# Substitutions in a nanobody against a DUF3891 family protein

The target is a DUF3891 family protein from Bacillota.

Target sequence: MIVREQPDGFIMIEQDHHARVSGDMIRQWNTFHLPNSPFQSSLFLAIDQHDGGWKAYDQDPFWNDYHQVPYSFTDFPNPVKTLLYTNGIENVEAHDSYAALLCSFHYTRFLLDDNQLESRQFVSQERLRQQRIIRQLPEFRFDIFMKHYGLLQLCDNLSLFLCINEPGKNEHPFFKNGIPIPDTLDCFHGKSLEITWKDNHTLRVNEFPFQKDTSFGYSYKWVTKREITTNGLIRAYKQSSFKQISFSIVS

Starting nanobody, numbered sequentially along the chain: QVQLQESGGGLVQAGDSLRLSCTTSGSTFSINNMGWFRQAPGEEREFGASINKDGFTLYADSVKGRFTISRDNAKNTVYLQMNSLKAEDTAVYYCAADHDFLPFLVSEWKYWGQGTQVTVSS

In silico complex, binder last:
């Protein structure tokens, strides 16, 4: 769950909805910047589905009693988080092994330096999955895979930027130095994408990655602190309806 | 606590072969992956090849089929056999090692040698 705290409640965005925005972004990517590969459909699936393991958990959100907020993806308990990562990767692998390889690399990077037992076990298990998949893909090319992984990282961070910041703001610490550009993406000249807001719903990017001016949006729920106090978080969340917000991205 | 030393670089002509060696010393027990990176003048350091303790190998597309990585665990040494060398292979070649099974990015590799120059004249 992506959570933004307001004075009277929370803006809550499901991780799967954020990943779908990442998928919408790659489908609008400048085609000259996409590698020529038999795995392009696999790349699009990976970007679209990379947070699918969160779906069941974000529908029944957990309350953090210590911080008095819903658990977010930043503070979610590690033993459960490694399990939902594994389930998400397995669900993708049932459809596409190259897409699962991308999702596996994406999640293992989050936990490489985590010394908790569950994180070490997850990394070890996923490294075996990665080796198995690479051995089974005779068309696998290391340099193309690293470009695909860079595109996943960039689309994930662009989508996260829209979700984690208030509309028209650029204040969240994750992106205080812009949105990092992976080194494998040679089509960009700078090291970061810089966002300039024209208004609360329109933004410009200093190195425009899309085919043309486009729009992206996400679904969210507004859940009041009063509703949580009265009904508990799970009921308050389920009783709230999804709302939509959209952003225009212009060159 | 892990030290890497490359050897075998030099000046060769296009089409020639060259063999690089890298010896590891220190606390080598937990080293899983060893690899070769290269840096041409004015370029970023790039992946060449890697081999893990299980013998699983990866190659960059630019060297696949021409370069062969191998490992001698008894000598704590990794080798890069470079065949059919091209002018484009001119670079400083760096040995790297890590505890991780599949470190892909330069930033993910913890231990580095000082590099050895390979120059391929046409």
């Amino acid at each position: 769950m992506i959570v933004r705290e307001q004075p009277d409640g929370f803006i809550m965005i499901e991780q799967d909805h954020h990943a779908r925005v990442s998928g919408d972004m790659i489908r609008q990517w400048n085609t000259f910047h996409l590698p020529n590969s038999p795995f392009q459909s696999s790349l699009f699936l990976a970007i679209d589905q990379h947070d699918g393991g969160w779906k069941a958990y974000d529908q029944d959100p957990f309350w953090n009693d210590y911080h008095q907020v819903p658990y977010s993806f930043t503070d979610f308990p590690n033993p459960v988080k490694t399990l939902l990562y594994t389930n998400g990767i397995e669900n993708v692998e049932a459809h596409d092994s190259y897409a699962a390889l991308l999702c596996s690399f994406h999640y293992t990077r989050f936990l490489l330096d985590d010394n908790q037992l569950e994180s070490r076990q997850f990394v070890s298990q996923e490294r075996l999955r990665q080796q198995r998949i690479i051995r089974q893909l005779p068309e696998f090319r290391f340099d193309i895979f690293m470009k695909h992984y860079g595109l996943l990282q960039l689309c994930d961070n662009l989508s996260l930027f829209l979700c984690i910041n208030e509309p028209g703001k650029n204040e969240h610490p994750f992106f205080k130095n812009g949105i990092p550009i992976p080194d494998t993406l040679d089509c960009f000249h700078g090291k970061s994408l810089e966002i300039t807001w024209k208004d609360n719903h329109t933004l410009r990017v200093n190195e425009f990655p899309f085919q043309k001016d486009t729009s992206f949006g996400y679904s969210y729920k507004w859940v009041t602190k009063r509703e949580i106090t009265t009904n508990g978080l799970i009921r308050a969340y389920k009783q709230s309806s999804f709302k939509q917000i959209s952003f225009s991205i212009v060159s | 606590q892990v030290q890497l030393q490359e050897s075998g670089g030099g000046l060769v002509q296009a089409g020639d072969s060259l063999r690089l060696s890298c010896t590891t010393s220190g606390s080598t027990f937990s080293i899983n992956n060893m690899g070769w990176f290269r840096q041409a003048p004015g370029e970023e350091r790039e992946f060449g090849a890697s081999i893990n303790k299980d013998g699983f190998t990866l190659y960059a597309d630019s060297v696949k089929g021409r370069f062969t990585i191998s490992r001698d665990n008894a000598k704590n040494t990794v080798y890069l056999q470079m065949n059919s060398l091209k002018a484009e292979d001119t670079a400083v070649y760096y040995c790297a090692a890590d505890h991780d099974f599949l470190p892909f990015l330069v930033s993910e590799w913890k231990y580095w040698g000082q590099g050895t120059q390979v120059t391929v004249s046409s």

All structures and outcomes here come from computational prediction, and none has been measured in an experiment.

## Trial 1: D100W, F101Y and L105Y

In the binder's CDR3 loop, Asp100 forms a salt bridge with target Arg127, Phe101 lies against target Arg127 and Gln131, and Leu105 touches target Met146. The three substitutions are predicted to diminish binding sharply. The variant cannot be placed reliably, perhaps because of the lost charge or added bulk.

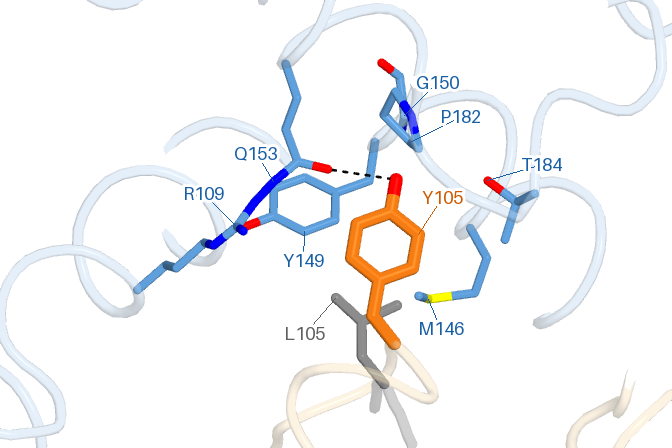
L105Y near target Arg109, Met146 and Tyr149, with the old side chain gray, the new one orange and target residues blue. Here and below, any dashes link polar atoms that lie close in one sampled model; some don't hold up in repeat predictions, and the text doesn't count them.

## Trial 2: K53R

Lys53 in CDR2 has no persistent contact with the target. The arginine variant is a better predicted binder and becomes the working design. Arg53 also lacks a steady partner, and binder Glu44 now sits near the like-charged target Asp183, so the contacts do not explain the gain.

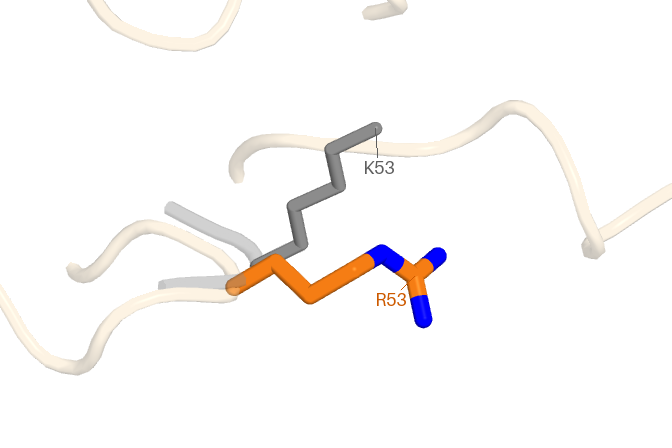
K53R, with no target residue near enough to draw.

## Trial 3: L102V

Leu102 in CDR3 rests against target Arg127, Gln130 and Gln131, and its backbone hydrogen-bonds to that arginine. Valine brings a large predicted loss. The hydrogen bond survives but the packing disappears, probably because valine is too short. Binder Leu105 and Glu108 also lose contact with target Arg109.

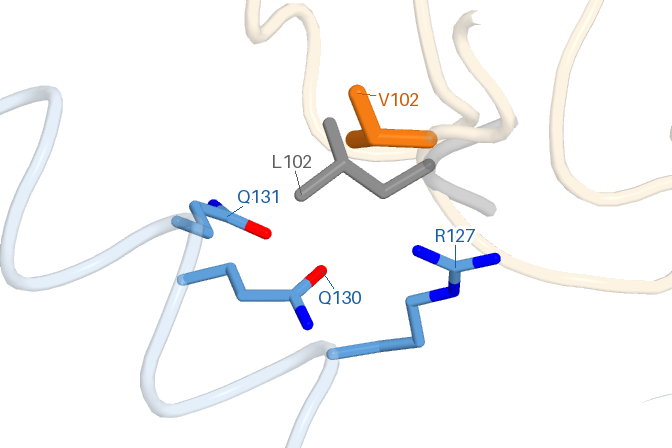
L102V beside target Arg127, Gln130 and Gln131.

## Trial 4: L58M, P103Q and F104A

Leu58 in CDR2 contacts target Ile134 and Phe142. In CDR3, Pro103 grazes target Arg127, while Phe104 nestles among target Phe105, Phe142, Phe145 and Met146. The variant is a far poorer predicted binder and has no dependable pose. Alanine may leave the hydrophobic patch unfilled, although its effect is not isolated.

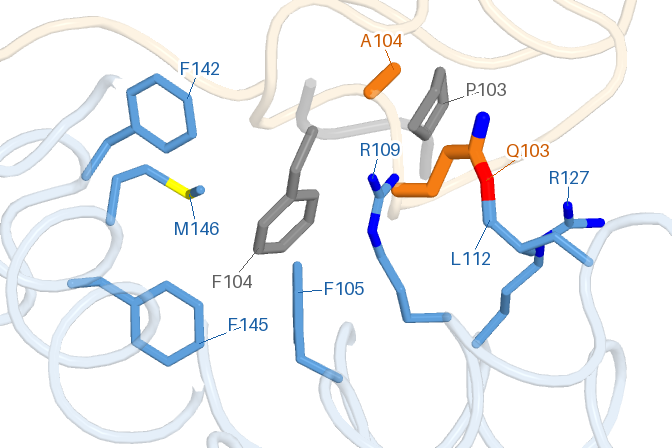
F104A and P103Q with target Phe105, Arg127, Phe142, Phe145 and Met146.

## Trial 5: E108Q

Glu108 in CDR3 forms salt bridges with target Arg109 and Arg127 and touches target Leu112. Its neutral counterpart is predicted to diminish binding greatly. Gln108 only brushes target Arg109, and binder Asp100 and Phe101 lose some packing, despite new contacts elsewhere. The charge appears to help anchor the loop in this working design.

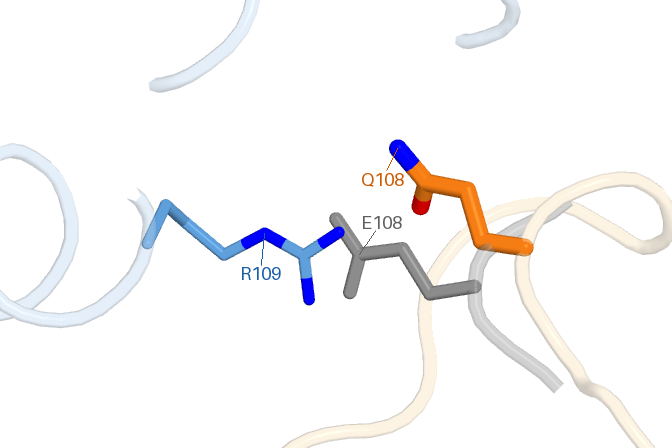
E108Q near target Arg109, with the old binder overlaid on the new pose.

## Trial 6: V106R

Val106 in CDR3 makes no lasting target contact. Arginine here produces a large predicted loss. Arg106 meets target Asp183 and Lys191, with a backbone hydrogen bond to the aspartate, and the binder sits differently. The new contacts may come at the expense of the earlier fit.

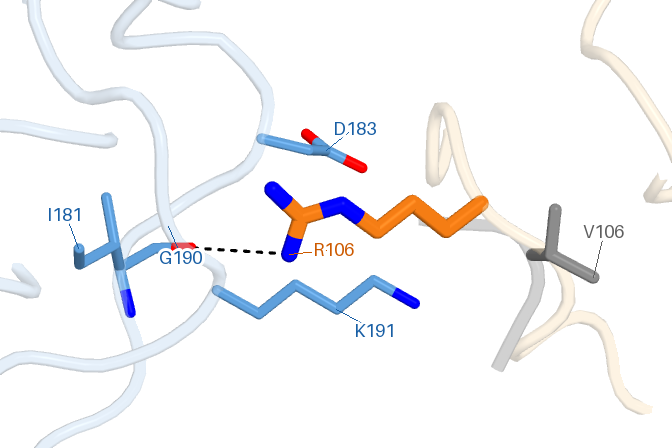
V106R near target Asp183 and Lys191, with the old binder overlaid on the new pose.

## Trial 7: V106R and E108Q

This trial replaces both the unengaged Val106 and Glu108, the partner of target Arg109 and Arg127. The result is a much poorer predicted binder. Neither new residue holds a target contact, and binder Asp100, Phe101 and Leu105 lose packing, which suggests a loosened CDR3.

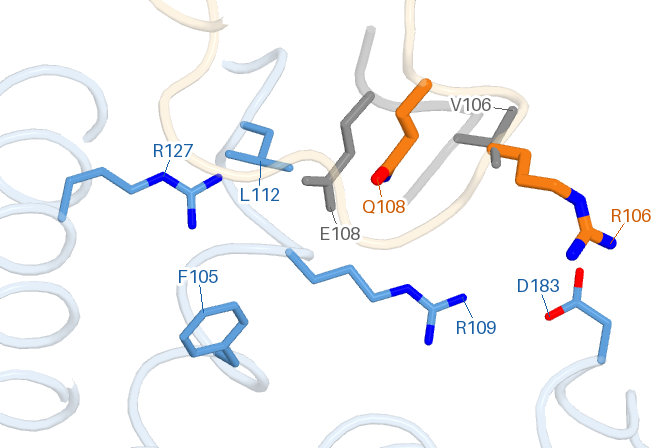
E108Q and V106R with target Arg109, Leu112, Arg127 and Asp183.

## Trial 8: D100G, P103L and L105I

Binder Asp100 pairs with target Arg127, Pro103 skims the same arginine, and Leu105 leans on target Arg109 and Met146. Changing all three is predicted to diminish binding substantially. The salt bridge disappears, Leu103 remains peripheral, and Ile105 retains only target Met146. Binder Leu102 also loses its hydrogen bond to target Arg127, so a weaker hold on that arginine is a plausible cause.

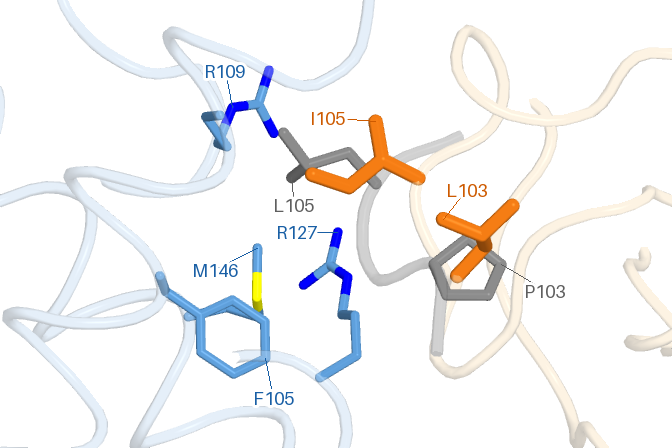
L105I and P103L with target Phe105, Arg109, Arg127 and Met146.

## Trial 9: F56Y

Phe56 in CDR2 lies across target Gln131, Ile134 and Arg135. Adding a hydroxyl to its ring causes a large predicted loss, and no reliable complex emerges. This stretch of helix may lack room or a partner for the hydroxyl.

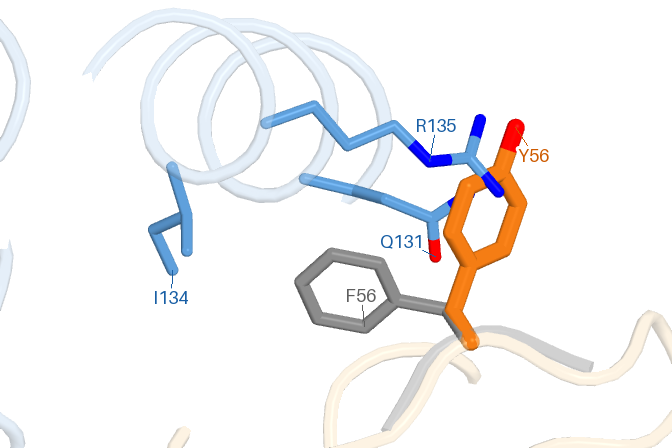
F56Y overlaid on the earlier pose, beside target Gln131, Ile134 and Arg135.

## Trial 10: D100Q, L102A and E108N

Binder Asp100, Leu102 and Glu108 all engage target Arg127, the acidic residues through salt bridges. The variant is a far poorer predicted binder. Gln100 hydrogen-bonds to target Ser124, Asn108 makes a backbone hydrogen bond to target Arg127, and Ala102 disengages. New salt bridges, from binder Asp54 to target Arg135 and binder Asp98 to target Arg127, apparently cannot compensate.

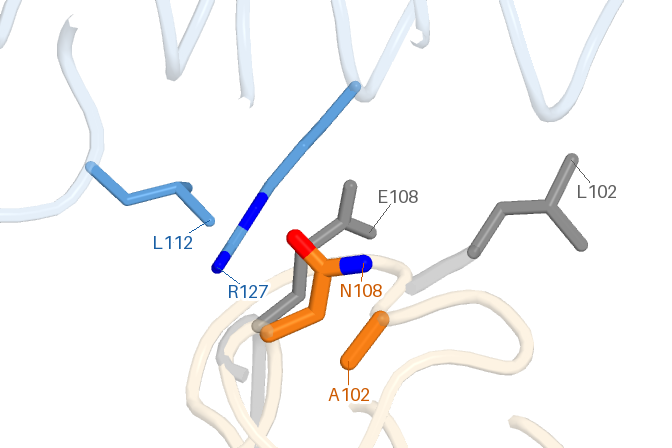
E108N and L102A near target Leu112 and Arg127, with the old binder overlaid on the new pose.

## Trial 11: N52L, F56N and P103Y

Asn52 in CDR2 hydrogen-bonds to target Gln131, binder Phe56 covers the same helix, and binder Pro103 lightly touches target Arg127. The predicted loss is large, and the binder's placement becomes uncertain. Removing both the hydrogen-bonding amide and the ring could unseat CDR2, though Tyr103 may contribute.

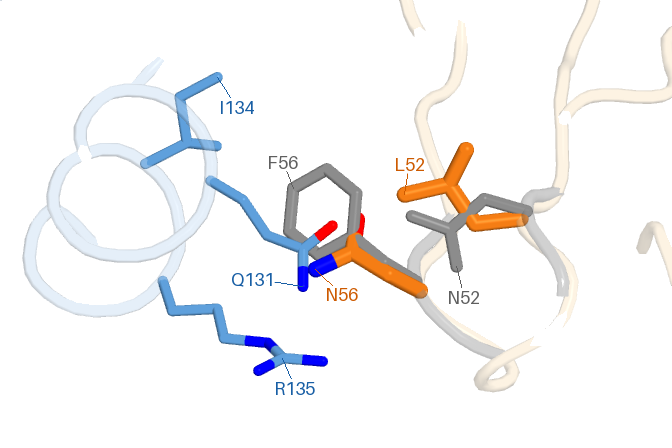
F56N and N52L overlaid on the earlier pose, beside target Gln131, Ile134 and Arg135.

## Trial 12: L58N and E108I

Binder Leu58 sits on target Ile134 and Phe142, while binder Glu108 pairs with target Arg109 and Arg127. Together the substitutions are predicted to diminish binding severely. No trustworthy pose results, plausibly because a polar group now faces a hydrophobic surface and a nonpolar one faces charges.

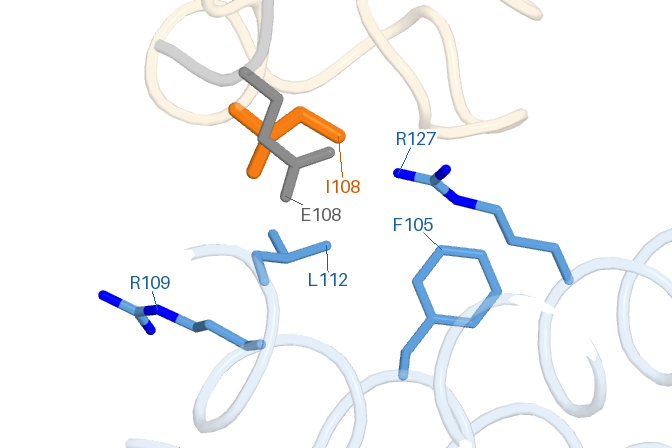
E108I with target Phe105, Arg109, Leu112 and Arg127.

## Trial 13: N33A, F104L and V106R

Asn33 in CDR1 and Val106 in CDR3 have no steady partners, whereas Phe104 occupies the patch formed by target Phe105, Phe142, Phe145 and Met146. The combination is predicted to boost binding and becomes the working design.

Ala33 stays unengaged, Leu104 keeps the patch apart from target Phe142, and Arg106 forms a salt bridge with target Asp183. Binder Leu102 picks up target Phe105, and binder Leu105 reaches target Tyr149. Binder Glu44 is no longer near target Asp183, and Glu108 gives up its salt bridges. Because V106R alone is a large predicted loss, any benefit from it seems to depend on the accompanying substitutions.

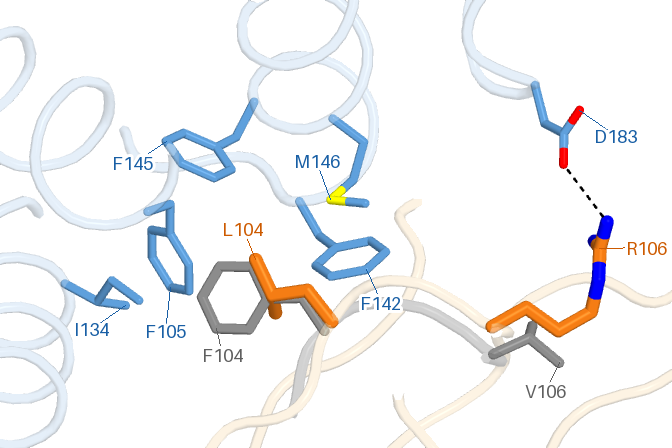
F104L and V106R with target Phe105, Phe142, Phe145, Met146 and Asp183.

## Trial 14: F56Q and F101S

Binder Phe56 contacts target Gln131, Ile134 and Arg135, and binder Phe101 contacts target Arg127 and Leu128. The polar replacements make a poorer predicted binder. Gln56 hydrogen-bonds to target Arg135, and Ser101 merely grazes target Arg127 and Gln131, probably too little to replace the rings' packing.

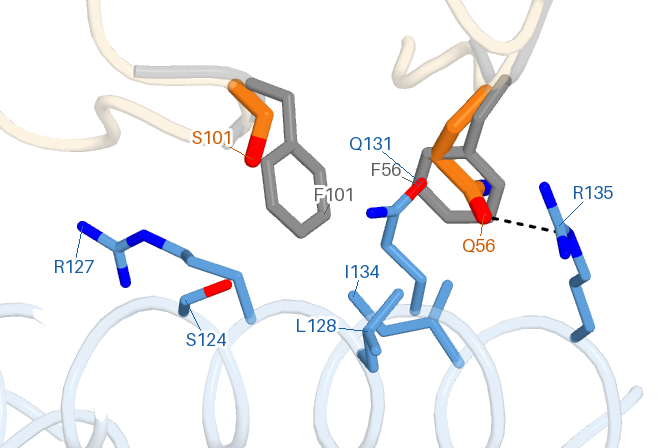
F56Q and F101S with target Arg127, Leu128, Gln131, Ile134 and Arg135.

## Trial 15: F101P and E108Q

Binder Phe101 rests on target Arg127 and Leu128, while binder Glu108 now touches only target Leu112. This pair gives a predicted gain and is carried forward. Pro101 stays against target Arg127, Gln108 keeps target Leu112, and binder Leu104 gains target Phe142. Proline may steady the loop, and E108Q presumably costs less than in trial 5 because it has no salt bridge to the target left to break.

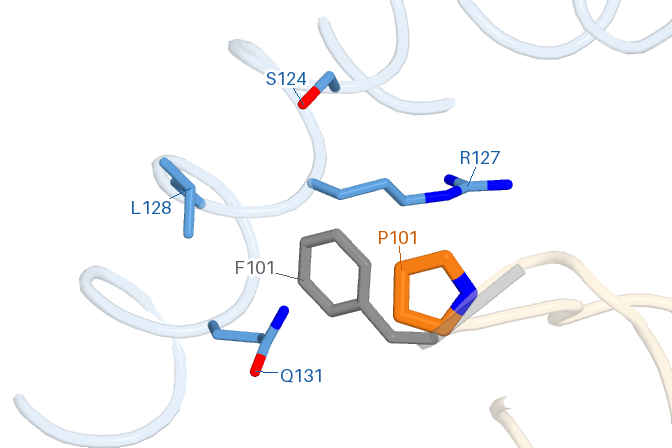
F101P beside target Ser124, Arg127, Leu128 and Gln131.

## Trial 16: P101Y, L102M and L105R

In CDR3, Pro101 touches target Arg127, Leu102 contacts target Phe105 and Arg127, and Leu105 meets target Tyr149. Replacing them yields a much poorer predicted binder with no settled pose. Added bulk, or a positive charge near target Arg109, may disrupt the loop's fit.

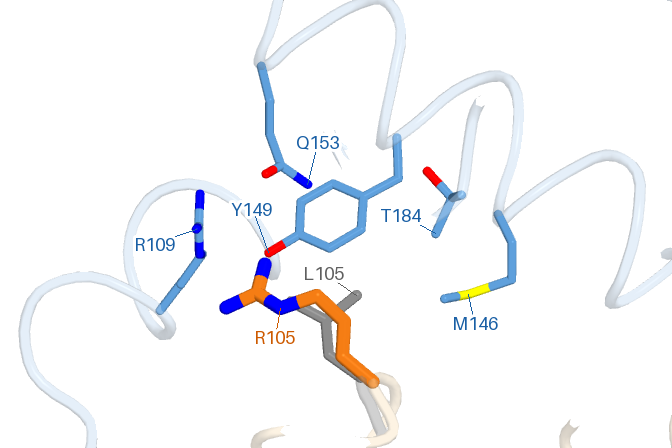
L105R overlaid on the earlier pose, near target Arg109, Met146 and Tyr149.

## Trial 17: N52S, Y59F and L104I

In CDR2, Asn52 hydrogen-bonds to target Gln131 and Tyr59 brushes target Phe142, while Leu104 in CDR3 fills the hydrophobic patch. These substitutions are predicted to diminish binding. Ser52 loses the hydrogen bond, Phe59 stays marginal, and Ile104 misses target Phe145, although binder Leu105 gains target Met146. Either lost contact could account for the decline.

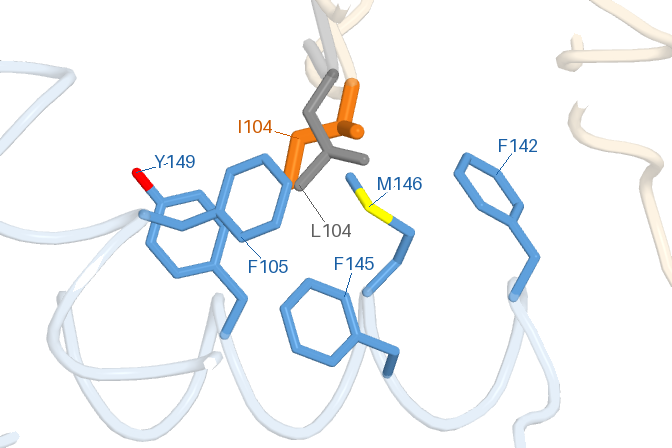
L104I among target Phe105, Phe142, Phe145, Met146 and Tyr149.

## Final design: N33A, K53R, F101P, F104L, V106R and E108Q

The working design from trial 15 is the best overall. It is a far better predicted binder than the starting nanobody, and its interface is modelled with confidence.

Final sequence: QVQLQESGGGLVQAGDSLRLSCTTSGSTFSINAMGWFRQAPGEEREFGASINRDGFTLYADSVKGRFTISRDNAKNTVYLQMNSLKAEDTAVYYCAADHDPLPLLRSQWKYWGQGTQVTVSS

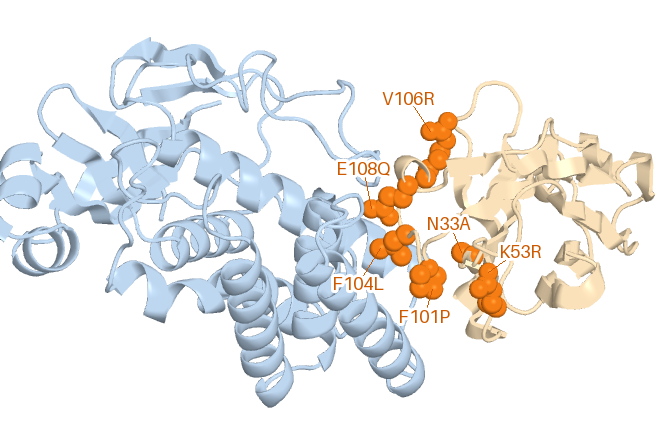
The final complex, with the target pale blue, the binder pale orange and side chains that differ from the start as orange spheres.

## What the predictions favor

The predictions favor hydrophobic CDR3 side chains against the target's helices. Binder Leu104 covers target Phe105, Phe142, Phe145, Met146 and Tyr149, flanked by binder Leu102 and Leu105. Target Arg127 is held by the binder's acidic Asp100, by Pro101 and by the Leu102 backbone.

In CDR2, they favor the Asn52 amide facing target Gln131, an unmodified Phe56 ring against target Ile134 and Arg135, and a nonpolar Leu58. Framework Phe47 contacts target Phe142 and framework Asp61 pairs with target Arg141, though neither is varied.

Changes to avoid include shortening binder Leu102, adding polarity at position 56 and, judging only from combined substitutions, removing the charge at 100 or cutting 104 back to alanine. Arginine is favored at 53 without a clear structural reason. Binder Arg106 and Gln108 depend on context: each alone is a large predicted loss in an earlier working design, yet both belong to the best predicted binder.